# Side-chain changes in a nanobody designed against a bacterial RNA methyltransferase

The target was a bacterial RNA methyltransferase, possibly a single domain of it.

Target sequence: MVYDQNLELAIDGVCNRWRGLKKKSMFGGIGYLLNGNMAFGIWQDHLVVRCGPKPYQECLEKDHTRVFDVTGRVMKGWVMVAPAGWAKTATLKAWMEIGRSFAKTLPPK

Starting nanobody, numbered sequentially along the chain: QVQLQESGGGLVQPGGSLRLSCAASGTTVSKHNFGWYRQAPGKERELVASIYSNGSTSYAESVEGRFTISRDNVKNTLYLQMNSLKPEDTAMYYCRDYKSYSWGQGTQVTVSS

Structure prediction before any mutation:
């Protein structure tokens, strides 16, 4: 299993009617792009959230989070959320809204 | 507890080949996802290649066609076959277990005439 399919189903259920969002399959995961800018995604069993620089430290202080460093370096403004942190729909939706809110501040691509 | 030990680095001339090994314990190479990373002097560590539990692979553009990641499930070992080596491939090479996010200690590859 390259990525957690239950997480994909849960994300799709939350964002089914969100406008401007395109799902892009990637090797190793899935990205969800708002007007061409990644808002959140899946890496293995972790939810990836692009929270942006302002909320970054606050997001890292939440339970079940870690830095996003699968590229080899720490990507400031990005966090990963372990399964315990996205297992409940309300908590999953809250994380997805953080990523959506940041992506809305970026120019469309 | 996951332990990863890289080996097989060394000095090689441009155009040469090396095979790196990553012996794993406390994890199973056939059941989890793994990657090779490298860190060149003065640069940030970068992902070079990944292998997934289903056997699929991915590569950084800079090494695609020259490097091959593979595994031996009996020996519980990852490999990175590096062909057509260039001076810019000079780096410390690390393997990484994506389940625990553990790193190995690294093995040095130096490509120089």
């Amino acid at each position: 299993m390259v990525y957690d399919q239950n997480l994909e189903l849960a994300i799709d259920g939350v964002c089914n009617r969100w406008r401007g969002l395109k799902k892009k399959s990637m090797f190793g995961g899935i990205g969800y792009l708002l007007n061409g800018n990644m808002a959140f995604g899946i890496w293995q069993d972790h939810l990836v959230v692009r929270c942006g620089p302002k909320p970054y430290q606050e997001c890292l202080e939440k339970d079940h989070t870690r830095v996003f460093d699968v590229t080899g370096r720490v990507m400031k403004g990005w966090v990963m959320v372990a399964p315990a942190g996205w297992a409940k729909t309300a908590t999953l939706k809250a994380w997805m809204e953080i990523g959506r809110s940041f992506a809305k501040t970026l120019p469309p691509k | 507890q996951v332990q990863l030990q890289e080996s097989g680095g060394g000095l090689v001339q441009p155009g040469g080949s090396l095979r790196l090994s990553c012996a794993a314990s406390g994890t199973t190479v056939s059941k989890h996802n793994f990657g090779w990373y490298r860190q060149a002097p003065g640069k940030e560590r970068e992902l070079v290649a990944s292998i997934y539990s289903n056997g699929s692979t991915s590569y950084a553009e800079s090494v695609e066609g020259r490097f091959t990641i593979s595994r031996d499930n009996v020996k519980n070992t990852l490999y990175l076959q590096m062909n057509s080596l260039k001076p810019e491939d000079t780096a410390m090479y690390y393997c990484r277990d994506y389940k625990s996010y553990s790193w190995g200690q690294g093995t040095q590859v130096t490509v120089s005439s």

All structures and all shifts in binding described here were computed, not measured.

## 1. S56G and Y101L

In the nanobody, CDR2 residue Ser56 lay against target Phe27, and CDR3 residue Tyr101 against target Arg66 and Met80. The variant was a poorer predicted binder than the starting sequence, which remained the working design. Gly56 made no lasting contact, while Leu101 met Trp43 and Arg66 but not Met80, and nanobody Tyr98 gained target Gln44. Both changes removed side-chain surface, and either could have been responsible.

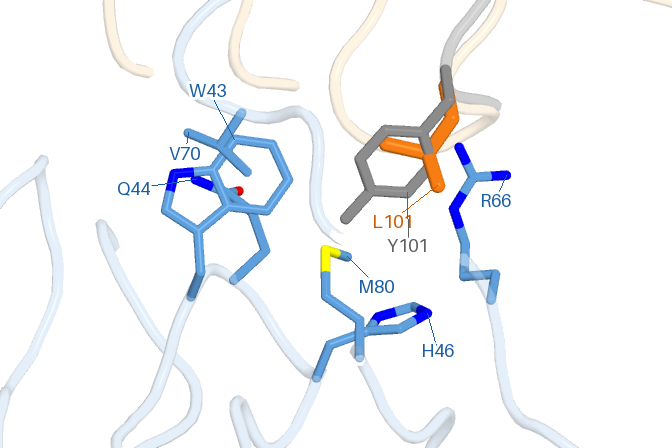
Y101L near target Trp43, Arg66 and Met80, with the old side chain gray, the new one orange and target residues blue. Dashes in these pictures mark polar contacts in a single prediction; the text counts only contacts that most of the models share.

## 2. T57V

Thr57, in CDR2, only grazed target Phe27. The variant scored level with the working design and was not retained. Valine, which replaces threonine's hydroxyl with a methyl group, made no persistent target contact, suggesting that the hydroxyl contributed little.

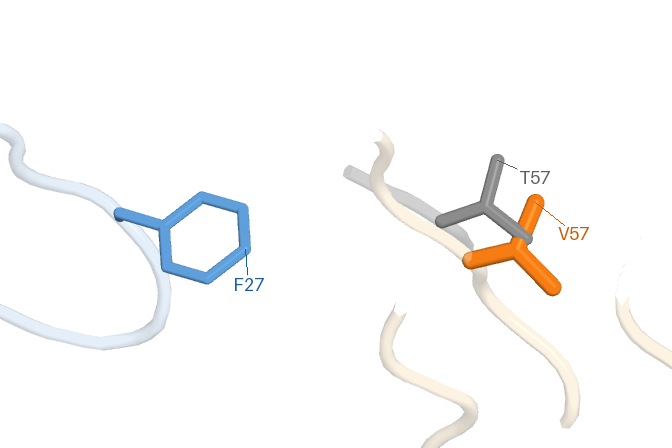
T57V beside target Phe27.

## 3. R96Y

Arg96, in CDR3, formed a salt bridge with target Asp69 and a hydrogen bond to its backbone, despite lying near the like-charged target Arg66. The change was strongly disfavored by the calculation, and the variant could not be placed reliably on the target. Tyrosine lacks the positive charge needed to pair with Asp69, a likely cause.

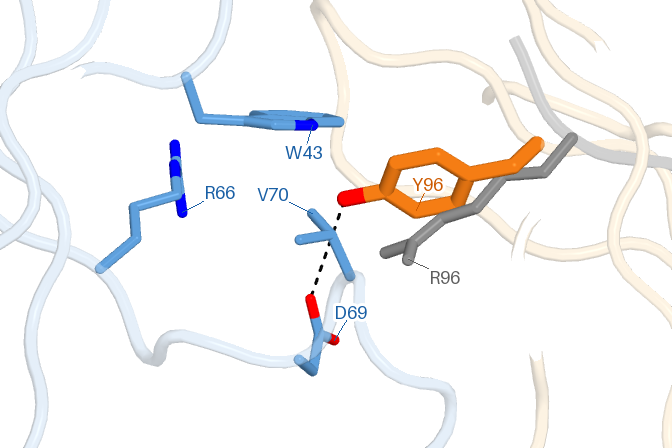
R96Y with target Trp43, Arg66, Asp69 and Val70.

## 4. N54F and T57Y

These CDR2 positions were peripheral, with Asn54 brushing target Val2 and Thr57 brushing target Phe27. The pair was predicted to diminish binding greatly, and no dependable binding geometry emerged. The added aromatic rings may have disturbed the loop, but such faint original contacts did not explain the result.

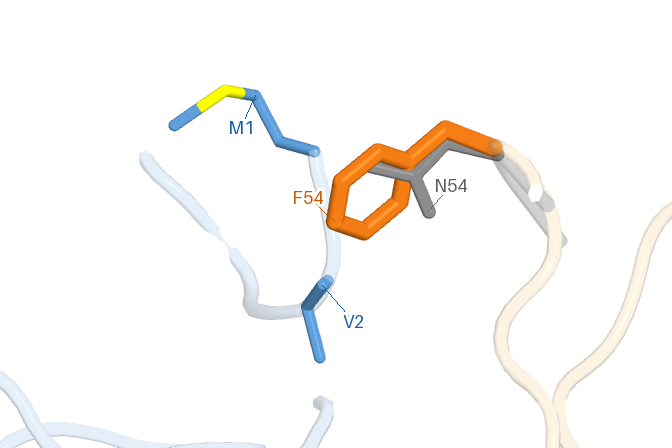
N54F near target Met1 and Val2.

## 5. S53T and R96Q

Ser53, in CDR2, hydrogen-bonded to the backbone of target Met1, and Arg96 paired with target Asp69. The variant scored far below the working design, with its position on the target uncertain. Glutamine can donate hydrogen bonds but cannot form a salt bridge. That loss was a plausible cause, although S53T may have contributed.

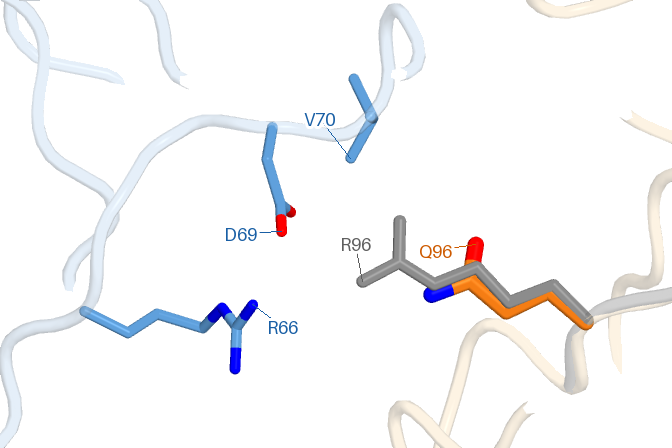
R96Q, overlaid on the earlier design's pose, with target Arg66, Asp69 and Val70.

## 6. S56V

Nanobody Ser56 rested against target Phe27. Predicted binding was essentially unchanged, and the working design stood. Val56 contacted target Val2 instead. Nanobody Asn54 gained a hydrogen bond to the target Met1 backbone and Tyr98 reached target Gln44, while Tyr52 lost target Gly28. These gains and losses apparently balanced.

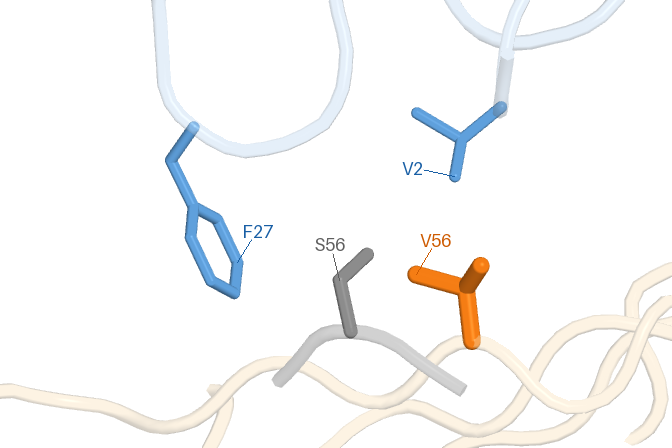
S56V with target Val2 and Phe27.

## 7. T57W

Nanobody Thr57 had only marginal contact with target Phe27. The calculation neither favored nor disfavored tryptophan, and it was not adopted. Even this large ring found no stable partner, so the side chain probably pointed away from the interface.

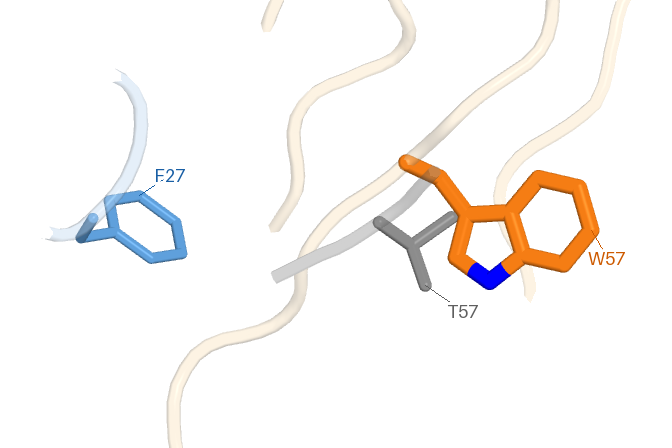
T57W beside target Phe27.

## 8. T57A and Y101W

Nanobody Thr57 skimmed target Phe27, while Tyr101 lay against target Arg66 and Met80. The variant was predicted to bind more tightly and became the working design. Trp101 kept both partners and extended to target His46 and Val70. Ala57 made no lasting contact, and nanobody Tyr52 lost target Gly28.

The broader indole ring probably covered more of this patch of strands and adjoining loop. Since single changes at position 57 had been neutral, Trp101 was the likelier source of the gain, though it was not tested alone.

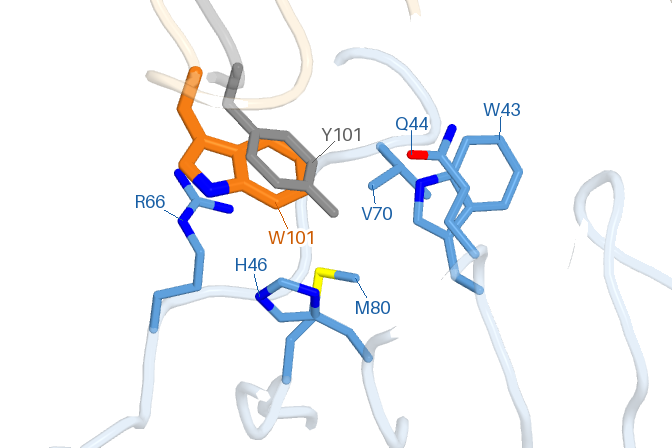
Y101W with target Trp43, His46, Arg66, Val70 and Met80.

## 9. Y98N and W101D

In CDR3, Tyr98 contacted target Trp43 and Gln44, and Trp101 covered target His46, Arg66, Val70 and Met80. The variant was a much poorer predicted binder, with no trustworthy placement, and was discarded. Small polar side chains presumably could not replace the surface of these rings, even though aspartate might in principle pair with Arg66.

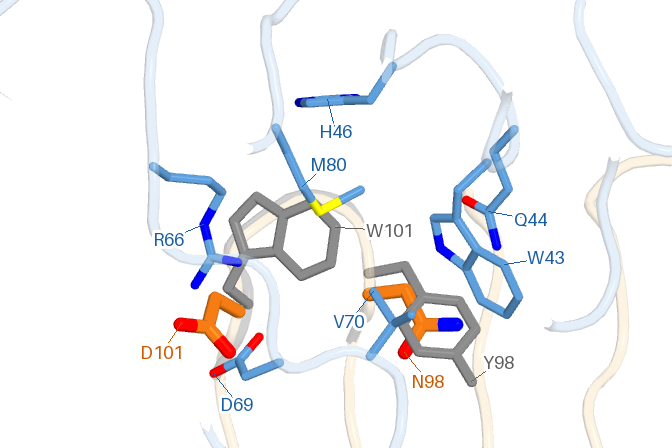
W101D and Y98N, overlaid on the earlier design's pose, near target Trp43, Gln44, Arg66 and Met80.

## 10. N54S and W101Y

Nanobody Asn54 lightly touched target Met1, and Trp101 spanned the target patch around Arg66. The variant scored far below the working design. Ser54 kept the faint Met1 contact, whereas Tyr101 retained Arg66 and Met80 but lost His46 and Val70. The reduced coverage pointed to the smaller ring, although an effect of Ser54 on the CDR2 loop could not be excluded.

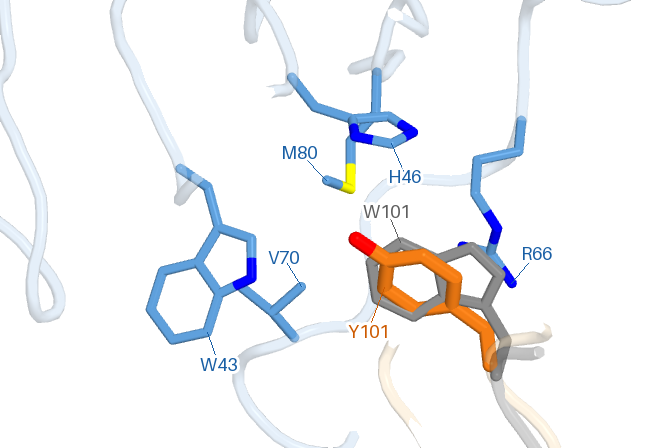
W101Y with target His46, Arg66, Val70 and Met80.

## 11. N54A and W101I

Nanobody Asn54 lay at the fringe of target Met1, and Trp101 contacted target His46, Arg66, Val70 and Met80. The calculation heavily disfavored this pair and yielded no reliable complex. Isoleucine is hydrophobic but small and branched, and may have been a poor substitute for a flat ring. The loss of Asn54 was again a confounding factor.

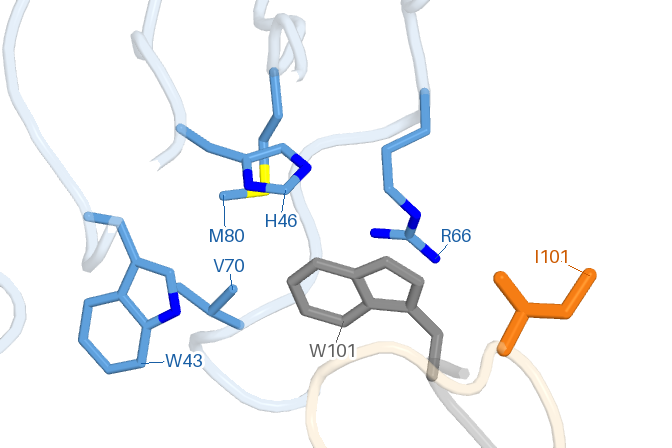
W101I, overlaid on the earlier design's pose, with target His46, Arg66, Val70 and Met80.

## 12. Y52T and W101R

Tyr52, in CDR2, contacted target Val2, and Trp101 lay against target Arg66 and its neighbors. The variant was predicted to bind far more weakly, and its orientation was unresolved. Arg101 would bring a positive charge close to Arg66 while removing the aromatic surface, a plausible penalty, though the two changes were not separated.

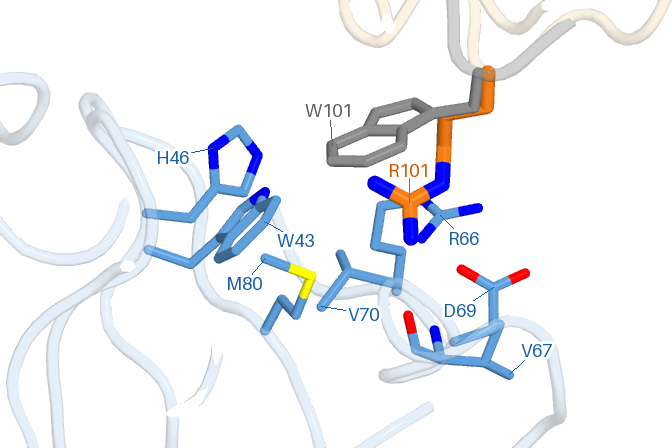
W101R, overlaid on the earlier design's pose, near target His46, Arg66, Val70 and Met80.

## 13. Y52T and S56A

In the working design, Tyr52 rested on target Val2, which Ser56 only grazed. Together the changes were predicted to boost binding, and both were carried forward. Thr52 kept the Val2 contact, Ala56 settled against Val2 as well, and framework Ala60 gained target Phe27.

Compact side chains may have let CDR2 sit closer to these nonpolar residues, but neither change could be credited individually. The tolerance of Thr52 here suggested that W101R had been the main liability in variant 12.

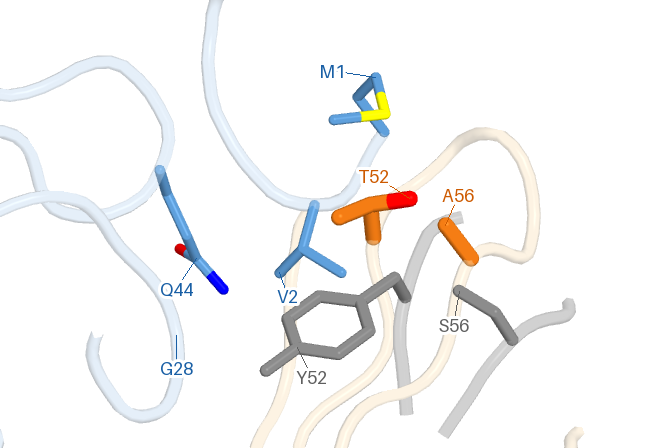
Y52T and S56A with target Met1, Val2, Gly28 and Gln44.

## 14. S58N and W101Y

Ser58, in CDR2, contacted target Phe27, and Trp101 covered the target patch around Arg66. The result was a much poorer predicted binder. Asn58 reached target Val2, Phe27 and Gly28, and nanobody Ala56 gained target Met1, but Tyr101 held only Arg66. Framework Leu47 lost its backbone hydrogen bond with target Thr71, and Ala60 lost Phe27. As in variant 10, the smaller ring was a likely contributor, and the wider CDR2 contact did not compensate.

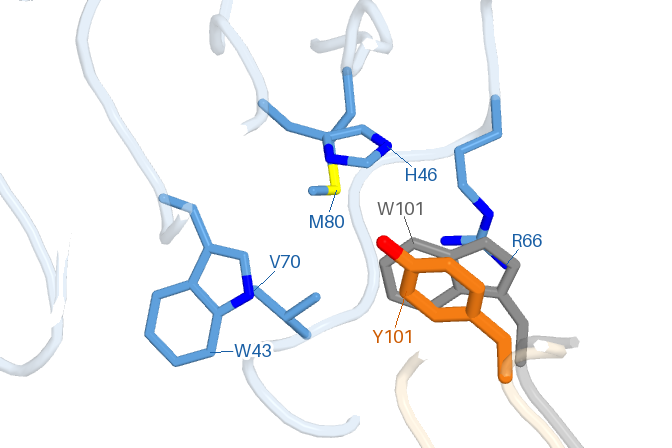
W101Y near target Trp43, His46, Arg66, Val70 and Met80.

## 15. S50D

Ser50, in CDR2, made slight contact with target Gln44. Aspartate was disfavored by the calculation and was not kept. It only brushed target Trp43 and Gln44, and nanobody Ala60 lost target Phe27. A carboxylate is costly to shield from water, and this one gained no salt bridge in return, which may account for the decline.

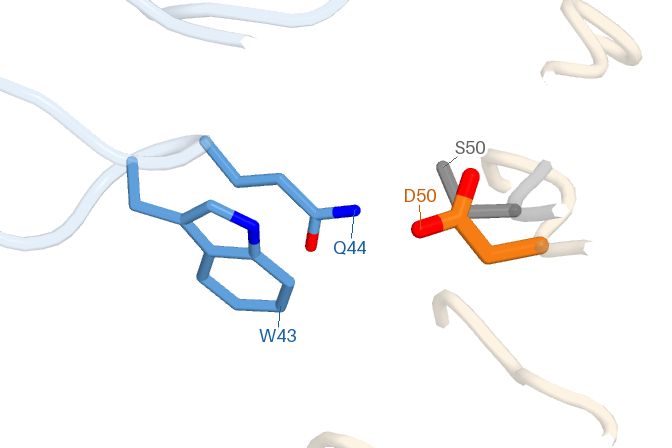
S50D with target Trp43 and Gln44.

## 16. S58R and W101L

Nanobody Ser58 lay against target Phe27, and Trp101 against target His46, Arg66, Val70 and Met80. The variant scored far below the working design and had no well-defined binding mode. Leucine offers less surface than tryptophan, and a long, charged arginine may have fitted poorly beside Phe27. Either could have been the cause.

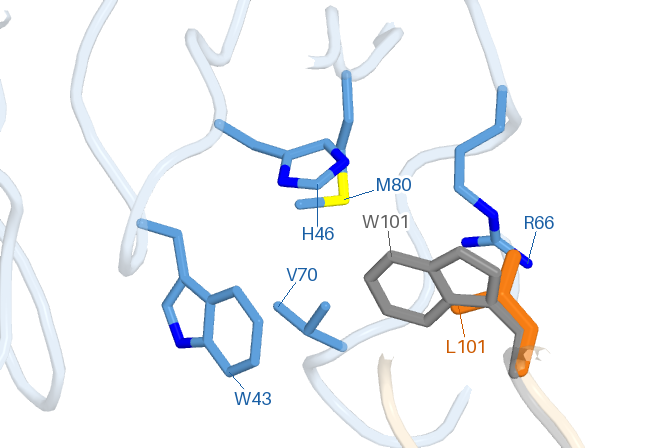
W101L, overlaid on the earlier design's pose, with target His46, Arg66, Val70 and Met80.

## 17. S58P

Phe27 was the sole target partner of nanobody Ser58. With proline, the variant was a better predicted binder and became the working design. Pro58 contacted target Val2 and Gly28 as well as Phe27. Its nonpolar ring probably suited this surface and may also have stiffened the backbone. Asn58 had reached the same residues in variant 14, but W101Y obscured that comparison.

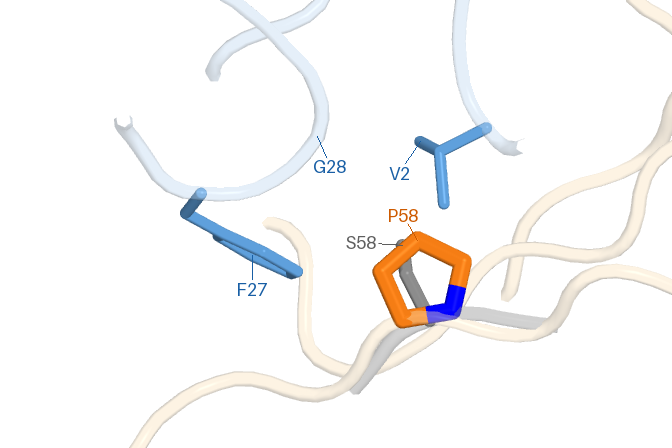
S58P with target Val2, Phe27 and Gly28.

## 18. R96M

Nanobody Arg96 still bonded to both the side chain and the backbone of target Asp69, close to target Arg66. Methionine was predicted to diminish binding sharply and was rejected. Met96 made no persistent contact, and the backbone hydrogen bond between nanobody Leu47 and target Thr71 disappeared. A long, neutral side chain was evidently insufficient, and pairing with Asp69 appeared to outweigh any repulsion from Arg66.

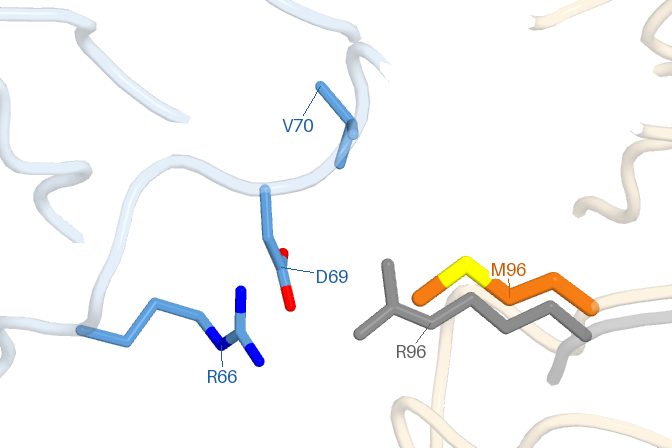
R96M with target Arg66, Asp69 and Val70.

## Final design and preferences of the target

The best design was variant 17, carrying Y52T, S56A, T57A, S58P and Y101W. It scored far above the starting nanobody, and its interface was modelled with confidence.

Final sequence: QVQLQESGGGLVQPGGSLRLSCAASGTTVSKHNFGWYRQAPGKERELVASITSNGAAPYAESVEGRFTISRDNVKNTLYLQMNSLKPEDTAMYYCRDYKSWSWGQGTQVTVSS

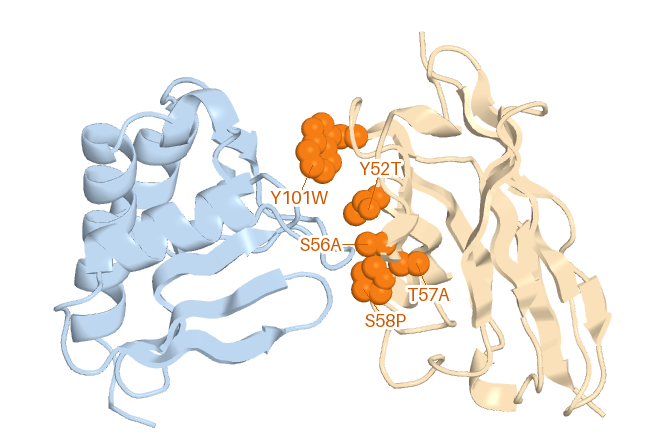
The final complex, with the target pale blue, the nanobody pale orange and side chains that differ from the start as orange spheres.

In CDR3, the predictions favored arginine at position 96, paired with target Asp69, and tryptophan at 101, which in the final model lay against target Arg66 and Val70. Every variant lacking Arg96 fared far worse. So did every variant that gave up Trp101, although each carried a second change. Tyr98, against target Trp43 and Gln44, appeared worth keeping but was never varied alone.

In CDR2, the predictions favored compact, uncharged side chains facing the target loops at Met1, Val2, Phe27 and Gly28, namely Thr52, Ala56 and, most clearly, Pro58. Position 57 tolerated varied sizes.

Other contacts were retained without being tested. CDR1 Asn33 hydrogen-bonded to target Gln44, and the framework held the target loop from Val70 to Arg73. There, Tyr37 and Leu47 hydrogen-bonded to the target backbone, Arg45 lay against Gly72, and Glu44 formed a salt bridge with Arg73.

The predictions argued against a neutral residue at nanobody position 96, a smaller or charged one at 101, and aspartate at 50. They also counseled caution with Asn54, which was replaced only in paired changes that scored poorly.